# Designing a minibinder for PAE0745

A loop tryptophan stands out among the prolines and tyrosines of this site on PAE0745, a protein from *Pyrobaculum aerophilum*. All structures and binding effects here are computed predictions, with no laboratory measurement behind them.

Target: MFRPYSLEEGTFLVRLARAVVEKYLTTGRIEVPESVFPKLLSDNYGVFTTIESIHGDKYELRGCIGYPEGYRNTLYATVFSAIGACCQDPRFPALRREELASVIFEVSILSPLNLLEVDPRKYPEIIEVGRHGLVVKRGPYSGLLLPQVPVEECWSPEEFLMHTCIKAWLPGDCWLDKKTKLYIYEAQIFREKSPGGEVYERDLVSEFARCQR

Starting 93-residue minibinder: DDREDLIEILELLLDIMGRLKRHGDRDAAMRAYQIYMSIQFNPKSDPNYRAFLKEIKRLLRRAVENEEGEEEFFERSEELIDDVMEEVDEYQQ

The two are predicted to dock like this:
């Protein structure tokens, strides 16, 4: 199981993502802290920052940008993925400072990608919803879905594969074609329970169990 | 080196995405995002990778550093995106 960080380190990363965005929205400057856990500077994992808006009892995507194979080190990847998520995601207008009180920050730390070199018809048997994230790549087209996505949607492995292809702007059955490369990876995910509140580590296996009622 | 070139490319793409988004060019911004994601997957030990990154960087810098103003940038943004996608496709063949 890929879990490189403690809850204390993960909490630091989530707090950092929020703080960097707040500073950026007020001053236009990106400030990287000097005093951090040394491991965050020596490690270079991929990182995605996800920001979600609270609408009643629901959370809706507000921005999600990342560096799947890292960006200098884990600390920098977190800082710049947070700026990307708040302000550069093409699907959404830039986050307004006022929205900070009504959004949730989530940081996903990604393992290295592993190319699956098997008959594509075996992919559904290998892929585990609640454990794996997916990347598909064919020529200039690529798509990544984080492992929490199929859990939140209660997808089968086949549905997960199909939607990852669509994310790449490929046909939904692209994964059956040997020209398409498929990578699996895992993530450790830290999330705020409420805006600026307590941070916890997600347990996607437990979350996925609700899909099997 | 290759990592420094990649980092600069990612920063340029994020800048371009932001400009396209603010201008209302949603489809172009999403295409730039696709390039942003695609280019981050590094092949190991590929001698052509450095030349590929330098060409992508050249195309992006020229567009971003154009002193003729934002209207020229937006008028040529689709051509820029097409050119970059073609370079990525040729490299990934």
């Amino acid at each position: 199981m890929f879990r490189p960080y403690s809850l204390e380190e993960g909490t630091f990363l989530v707090r950092l993502a929020r703080a960097v965005v707040e500073k950026y929205l007020t001053t236009g400057r990106i400030e990287v802290p000097e005093s951090v856990f040394p491991k965050l500077l020596s490690d270079n994992y991929g990182v995605f920052t996800t920001i979600e808006s609270i609408h009643g009892d629901k959370y809706e995507l507000r921005g999600c940008i990342g560096y799947p194979e890292g960006y200098r080190n884990t600390l920098y990847a977190t800082v710049f993925s947070a700026i990307g998520a708040c302000c550069q995601d093409p699907r959404f207008p830039a986050l307004r400072r006022e929205e900070l009180a009504s959004v949730i920050f989530e940081v996903s730390i990604l393992s290295p990608l592993n190319l699956l070199e098997v008959d594509p018809r075996k992919y559904p048997e290998i892929i585990e919803v609640g454990r794996h994230g997916l990347v598909v790549k064919r020529g200039p087209y690529s798509g990544l879905l984080l492992p929490q996505v199929p859990v939140e949607e209660c997808w089968s492995p086949e549905e997960f594969l199909m939607h990852t292809c669509i994310k790449a702007w490929l046909p939904g059955d692209c994964w059956l074609d040997k020209k398409t490369k498929l990578y699996i990876y895992e993530a450790q995910i830290f999330r705020e329970k409420s805006p600026g509140g307590e941070v916890y580590e997600r347990d996607l296996v437990s979350e996925f169990a609700r899909c099997q009622r | 080196d290759d990592r420094e070139d990649l980092i600069e490319i990612l920063e340029l793409l994020l800048d371009i995405m932001g400009r396209l988004k603010r201008h209302g060019d949603r489809d172009a911004a999403m295409r730039a995002y696709q390039i942003y994601m695609s280019i981050q997957f590094n092949p190991k030990s590929d001698p052509n990778y450095r030349a590929f990154l330098k060409e992508i960087k050249r195309l992006l810098r020229r567009a971003v550093e154009n002193e003729e103003g934002e209207e020229e940038f937006f008028e040529r943004s689709e051509e820029l995106i097409d050119d970059v996608m073609e370079e990525v496709d040729e490299y990934q063949q």

Each round modifies the best design so far. Substituted residues belong to the binder, and the partners they touch belong to the target.

## Round 1: K21W/M37L

Q: Lys21 in helix 1 hydrogen-bonds to the backbones of Cys87, Asp89 and Phe92; Met37 in helix 2 touches Pro68 and Leu144. Is K21W/M37L bad news for predicted binding?

A: Probably, and it is dropped. Trp21 trades those bonds for one to Pro90, perhaps a poor exchange, while Leu37 keeps methionine's partners.

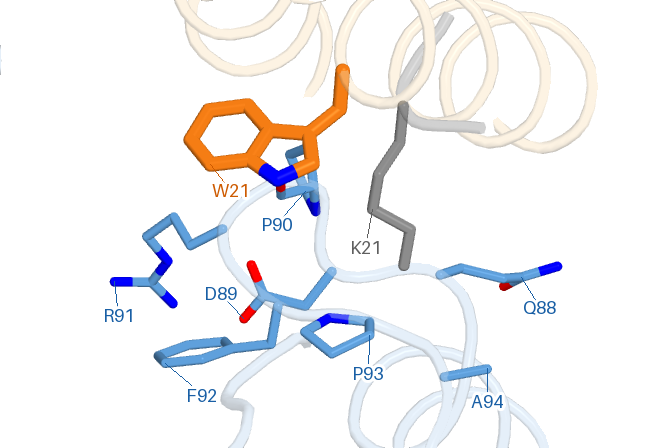
K21W beside target residues Gln88 to Ala94, with the old side chain gray, the new orange and the target blue. These views use one predicted model apiece and draw its polar contacts as dashes; only those that persist from model to model count as bonds in the text.

## Round 2: I7A/M17Y

Q: In helix 1, Ile7 touches Tyr71 and Arg72, and Met17 touches Pro90. Does I7A/M17Y compromise modelled binding?

A: Yes, severely. The binder cannot be placed reliably, so contacts offer no explanation.

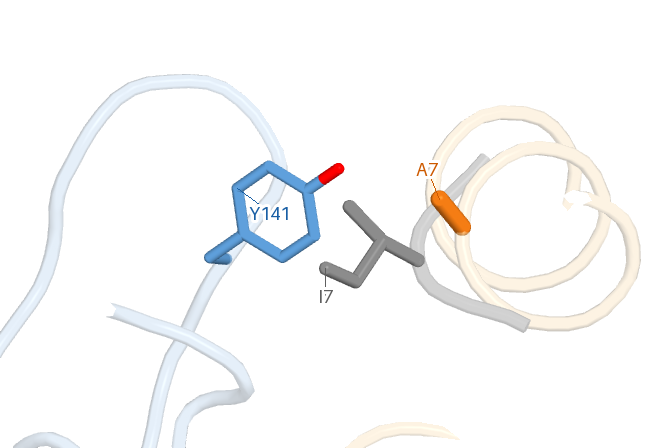
I7A near target Tyr141, with the old binder laid onto the new pose.

## Round 3: E4Q/A29T/N42K

Q: Glu4 forms a salt bridge with Arg72, Ala29 grazes Pro90, and loop residue Asn42 bonds through its backbone to Glu69. In which direction does E4Q/A29T/N42K push predicted binding?

A: Downward. Thr29 rests on Pro90 and Lys42 keeps the backbone bond, but neutral Gln4 loses the salt bridge, a plausible cause.

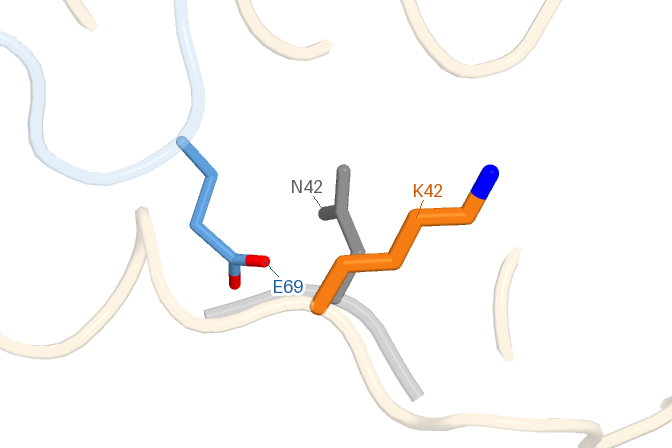
N42K beside target Glu69.

## Round 4: F41L

Q: Phe41, ending helix 2, lies against Pro68, Leu113, Val135, Lys137 and Ser142. Does F41L gain or lose affinity?

A: It gains predicted affinity and is carried forward. Leu41 retains Pro68, Val135 and Ser142, and its backbone bonds to Lys137. A smaller hydrophobic side chain may sit more comfortably here.

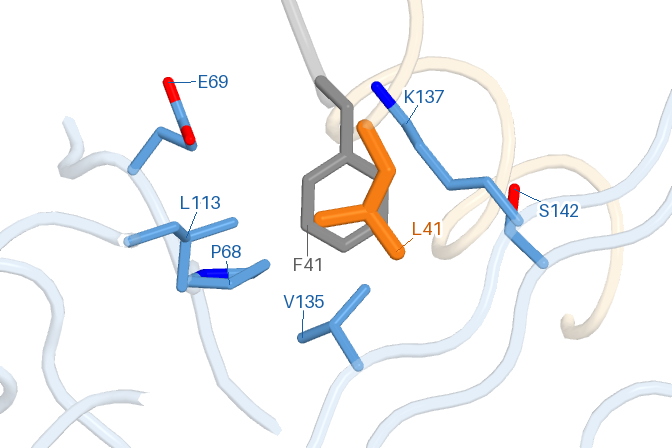
F41L among target Pro68, Leu113, Val135, Lys137 and Ser142.

## Round 5: Q34R

Q: Gln34 in helix 2 leans on Trp169. Does Q34R make a better or a worse binder?

A: A worse one, as modelled. Arg34 still meets Trp169; its added length or charge may unsettle the helix, since binder Leu41 loses Val135.

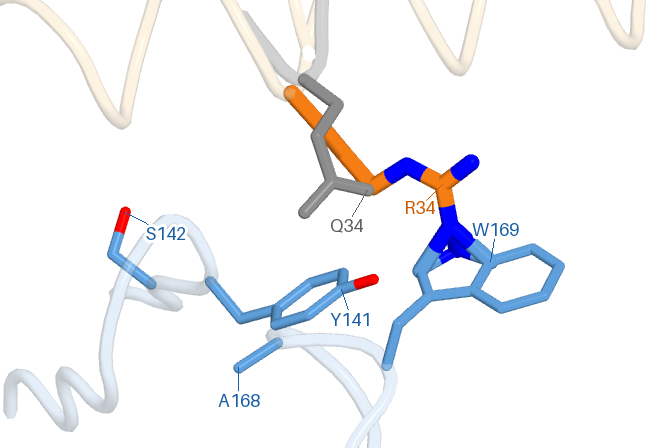
Q34R near target Ser142, Ala168 and Trp169.

## Round 6: Y33D/Q40H

Q: In helix 2, Tyr33 touches Ile65 and Pro90, and Gln40 touches Tyr67 and Pro68. Is Y33D/Q40H predicted to be better, worse or tied?

A: Far worse. No dependable complex emerges, and neither substitution can be singled out.

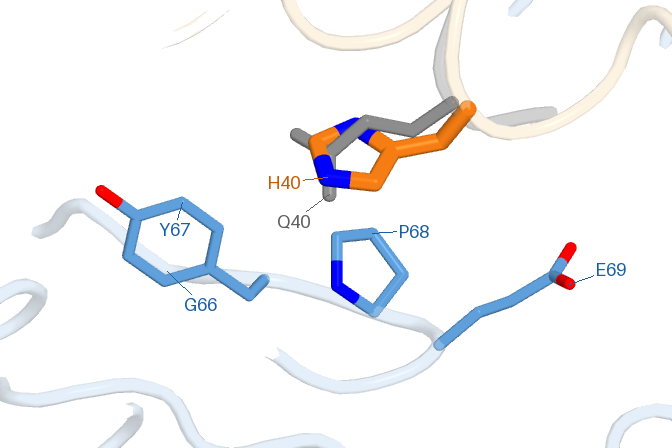
Q40H beside target Gly66 to Glu69.

## Round 7: K21F/R31L/Q40L

Q: Lys21 bonds to the loop around Pro90, Arg31 currently lacks a steady partner, and Gln40 touches Tyr67 and Pro68. Is K21F/R31L/Q40L bad news for computed binding?

A: Yes, very bad, and the binder's placement is uncertain. Replacing Gln40 and making position 21 aromatic both echo earlier setbacks, so either could contribute.

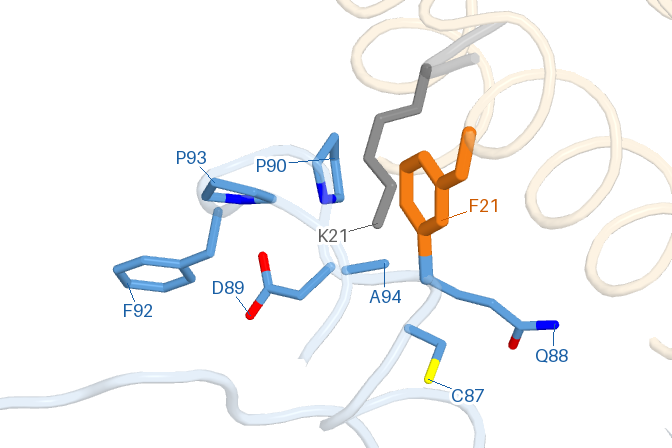
K21F near target Cys87, Asp89, Pro90 and Phe92.

## Round 8: L41F/N48L

Q: Leu41 touches Pro68, Val135 and Ser142; Asn48 in helix 3 bonds to Gly139's backbone and touches Pro140. Does L41F/N48L compromise expected binding?

A: Yes, greatly. Phe41 reaches more residues but loses the backbone bond to Lys137, and Leu48 holds no lasting contact. Both losses may matter.

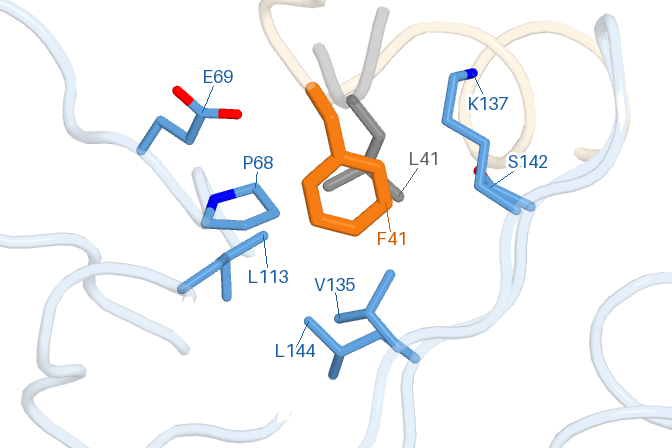
L41F among target Pro68, Leu113, Val135, Lys137 and Leu144.

## Round 9: A28M/Y36F/L80Y

Q: Tyr36 in helix 2 touches Ile65 and Tyr67 and bonds to Gly66's backbone; Ala28 and Leu80 lack steady partners. Which way does A28M/Y36F/L80Y push predicted binding?

A: Upward, and all three are kept. Phe36 holds Ile65 and Tyr67, suggesting the hydroxyl is dispensable on this hydrophobic patch. Met28 and Tyr80 remain unengaged but could help indirectly.

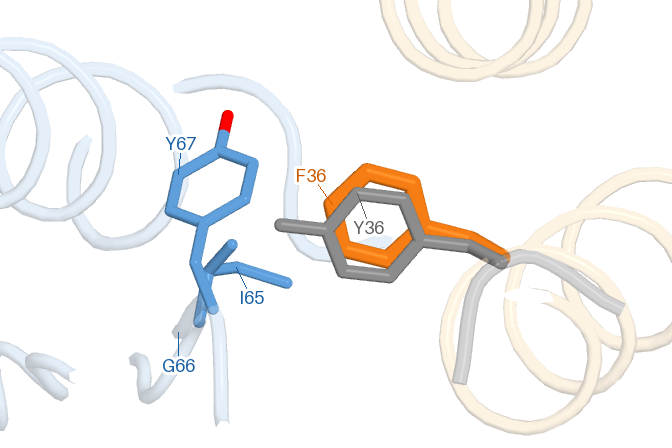
Y36F beside target Ile65, Gly66 and Tyr67.

## Round 10: L14T/F52Y

Q: Leu14 in helix 1 touches Gln88, and Phe52 in helix 3 touches Pro140. Does L14T/F52Y gain or lose affinity?

A: It gains slightly in the prediction, and both stay. Thr14 still meets Gln88, while Tyr52 adds a hydrogen bond to Pro140's backbone, possibly explaining the gain.

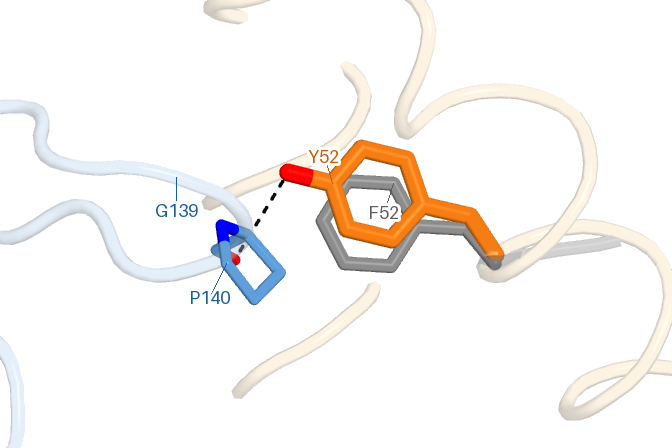
F52Y beside target Gly139 and Pro140.

## Round 11: Y33D/E55I/I81L

Q: Tyr33 rests on Ile65 and Pro90; Glu55 and Ile81 have no regular partners. Does Y33D/E55I/I81L make a better or a worse binder?

A: A slightly better one, as computed, and all three are adopted. Asp33 keeps only Pro90 and the other two gain no partner, leaving the cause unclear. Aspartate's acceptance here casts suspicion on Q40H in round 6, although the backgrounds differ.

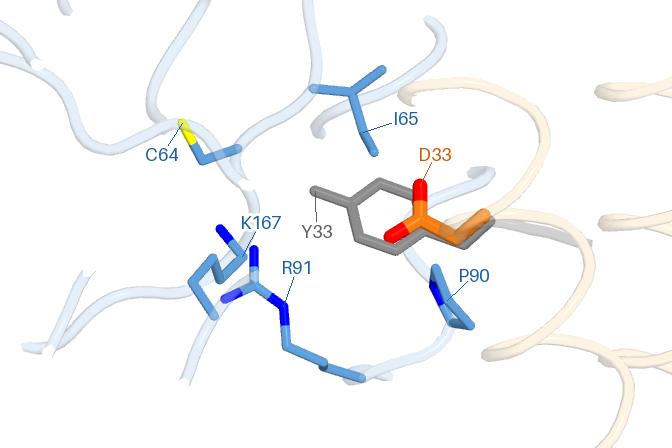
Y33D near target Ile65, Pro90, Arg91 and Lys167.

## Round 12: T14L

Q: Thr14 touches Gln88. Is T14L predicted to be better, worse or tied?

A: Tied, so threonine stays. Leu14 also meets Gln88, suggesting that F52Y supplied round 10's gain.

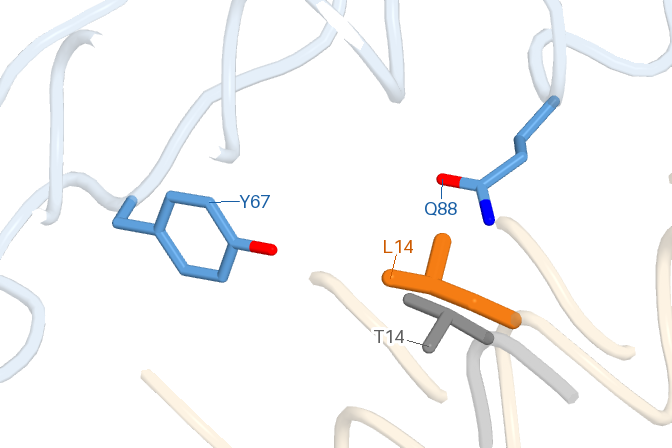
T14L near target Tyr67 and Gln88.

## Round 13: S38N/L41F/N42L

Q: Ser38 bonds to the backbones of Pro140 and Ser142, Leu41 touches Pro68, Val135 and Lys137, and Asn42 brushes Lys137. Is S38N/L41F/N42L bad news for modelled binding?

A: Yes, by a wide margin. Asn38 keeps those bonds, Phe41 adds Leu113 and Leu42 still brushes Lys137, but binder Arg31 and Gln34 leave Trp169. Extra bulk may shift helix 2.

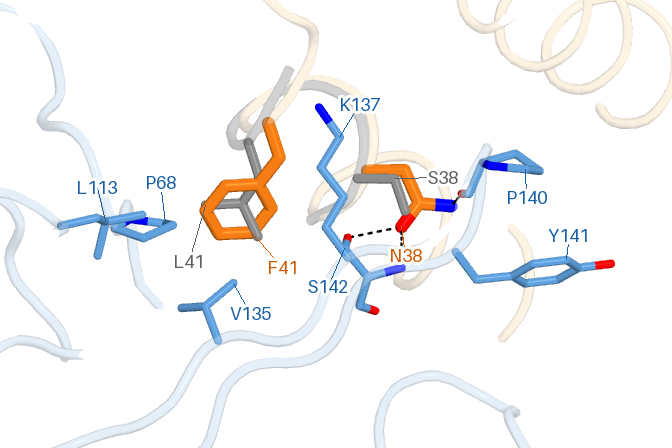
L41F and S38N among target Pro68, Val135, Lys137, Pro140 and Ser142.

## Round 14: K21V/D89I

Q: Lys21 bonds to the target's Cys87, Asp89 and Phe92; the binder's own Asp89, in helix 4, touches Pro140. Does K21V/D89I compromise predicted binding?

A: No, it improves it, and both are retained. Val21 gives up the bonds to nestle against Gln88 and Pro93, while Ile89 keeps Pro140. Either nonpolar side chain may suit its neighbouring proline ring.

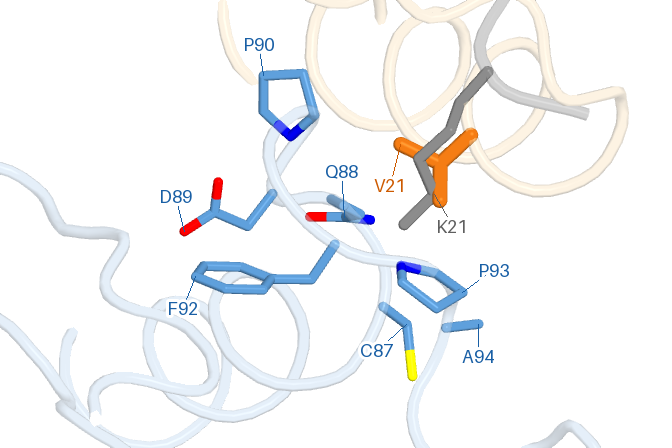
K21V near target Gln88, Pro90 and Pro93.

## Round 15: V21K/F36R/L41F

Q: Val21 touches Gln88 and Pro93, Phe36 touches Ile65 and Tyr67, and Leu41 touches Pro68, Val135 and Ser142. Where does V21K/F36R/L41F push expected binding?

A: Sharply downward. Lys21 regains its bonds, Arg36 bonds to Gly66 but loses Tyr67, and Phe41 reaches Leu113 and Leu144. Charge on a hydrophobic patch and renewed bulk at 41 are plausible causes.

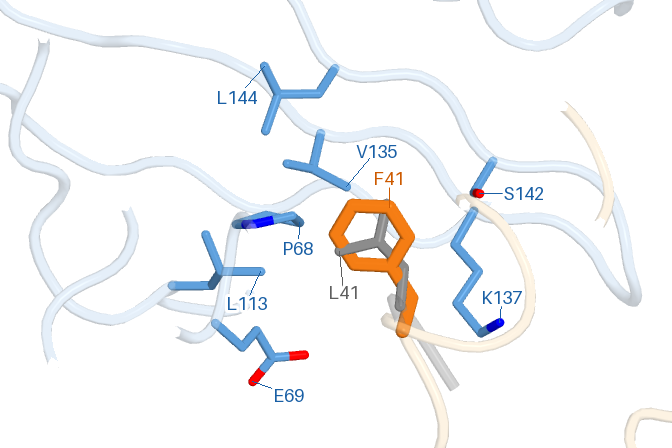
L41F among target Pro68, Leu113, Val135 and Leu144.

## Round 16: T14F/P43D/Q92Y

Q: Thr14 touches Gln88, loop residue Pro43 skims Lys137 and Lys181, and Gln92 in helix 4 bonds to Lys137 and touches Pro140. Does T14F/P43D/Q92Y gain or lose affinity?

A: Neither; predicted affinity is about the same, and the variant is set aside. Phe14 adds Phe80, Ile83 and Gly84, Tyr92 adds Gly139, and Asp43 only skims Lys137. Losses elsewhere, including binder Glu4's salt bridge, may offset these additions.

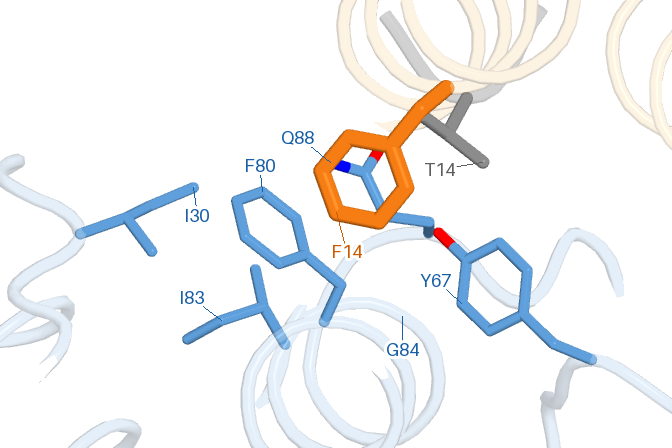
T14F near target Phe80, Ile83, Gly84 and Gln88.

## What this target wants

The overall best comes from round 14 and carries L14T/K21V/A28M/Y33D/Y36F/F41L/F52Y/E55I/L80Y/I81L/D89I. It is predicted to bind far better than the start, with a confidently modelled interface.

Final sequence: DDREDLIEILELLTDIMGRLVRHGDRDMAMRADQIFMSIQLNPKSDPNYRAYLKIIKRLLRRAVENEEGEEEFFERSEEYLDDVMEEVIEYQQ

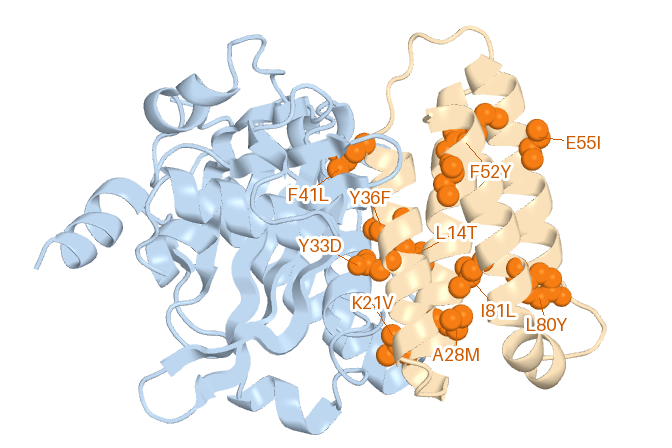
The final complex, with the target pale blue, the binder pale orange and side chains that differ from the start as orange spheres.

The predictions favor an interface centred on helix 2. Leucine at binder position 41, against Pro68 and Val135, is the only gain traced to a lone substitution. Alongside it, they favor phenylalanine at 36 against Ile65 and Tyr67, glutamine at 34 against Trp169, and probably glutamine at 40.

On the flanks, the evidence comes from combined substitutions. It favors an acid at 4 for Arg72, compact nonpolar side chains at 21 and 89 for Pro93 and Pro140, and perhaps tyrosine at 52, although its hydrogen bond does not persist in the final model. Position 14 appears tolerant.

Avoid phenylalanine at 41 and arginine at 34, and be wary of aromatics at 21, arginine at 36 and I7A/M17Y together. In these models, touching more target residues does not by itself make a better binder.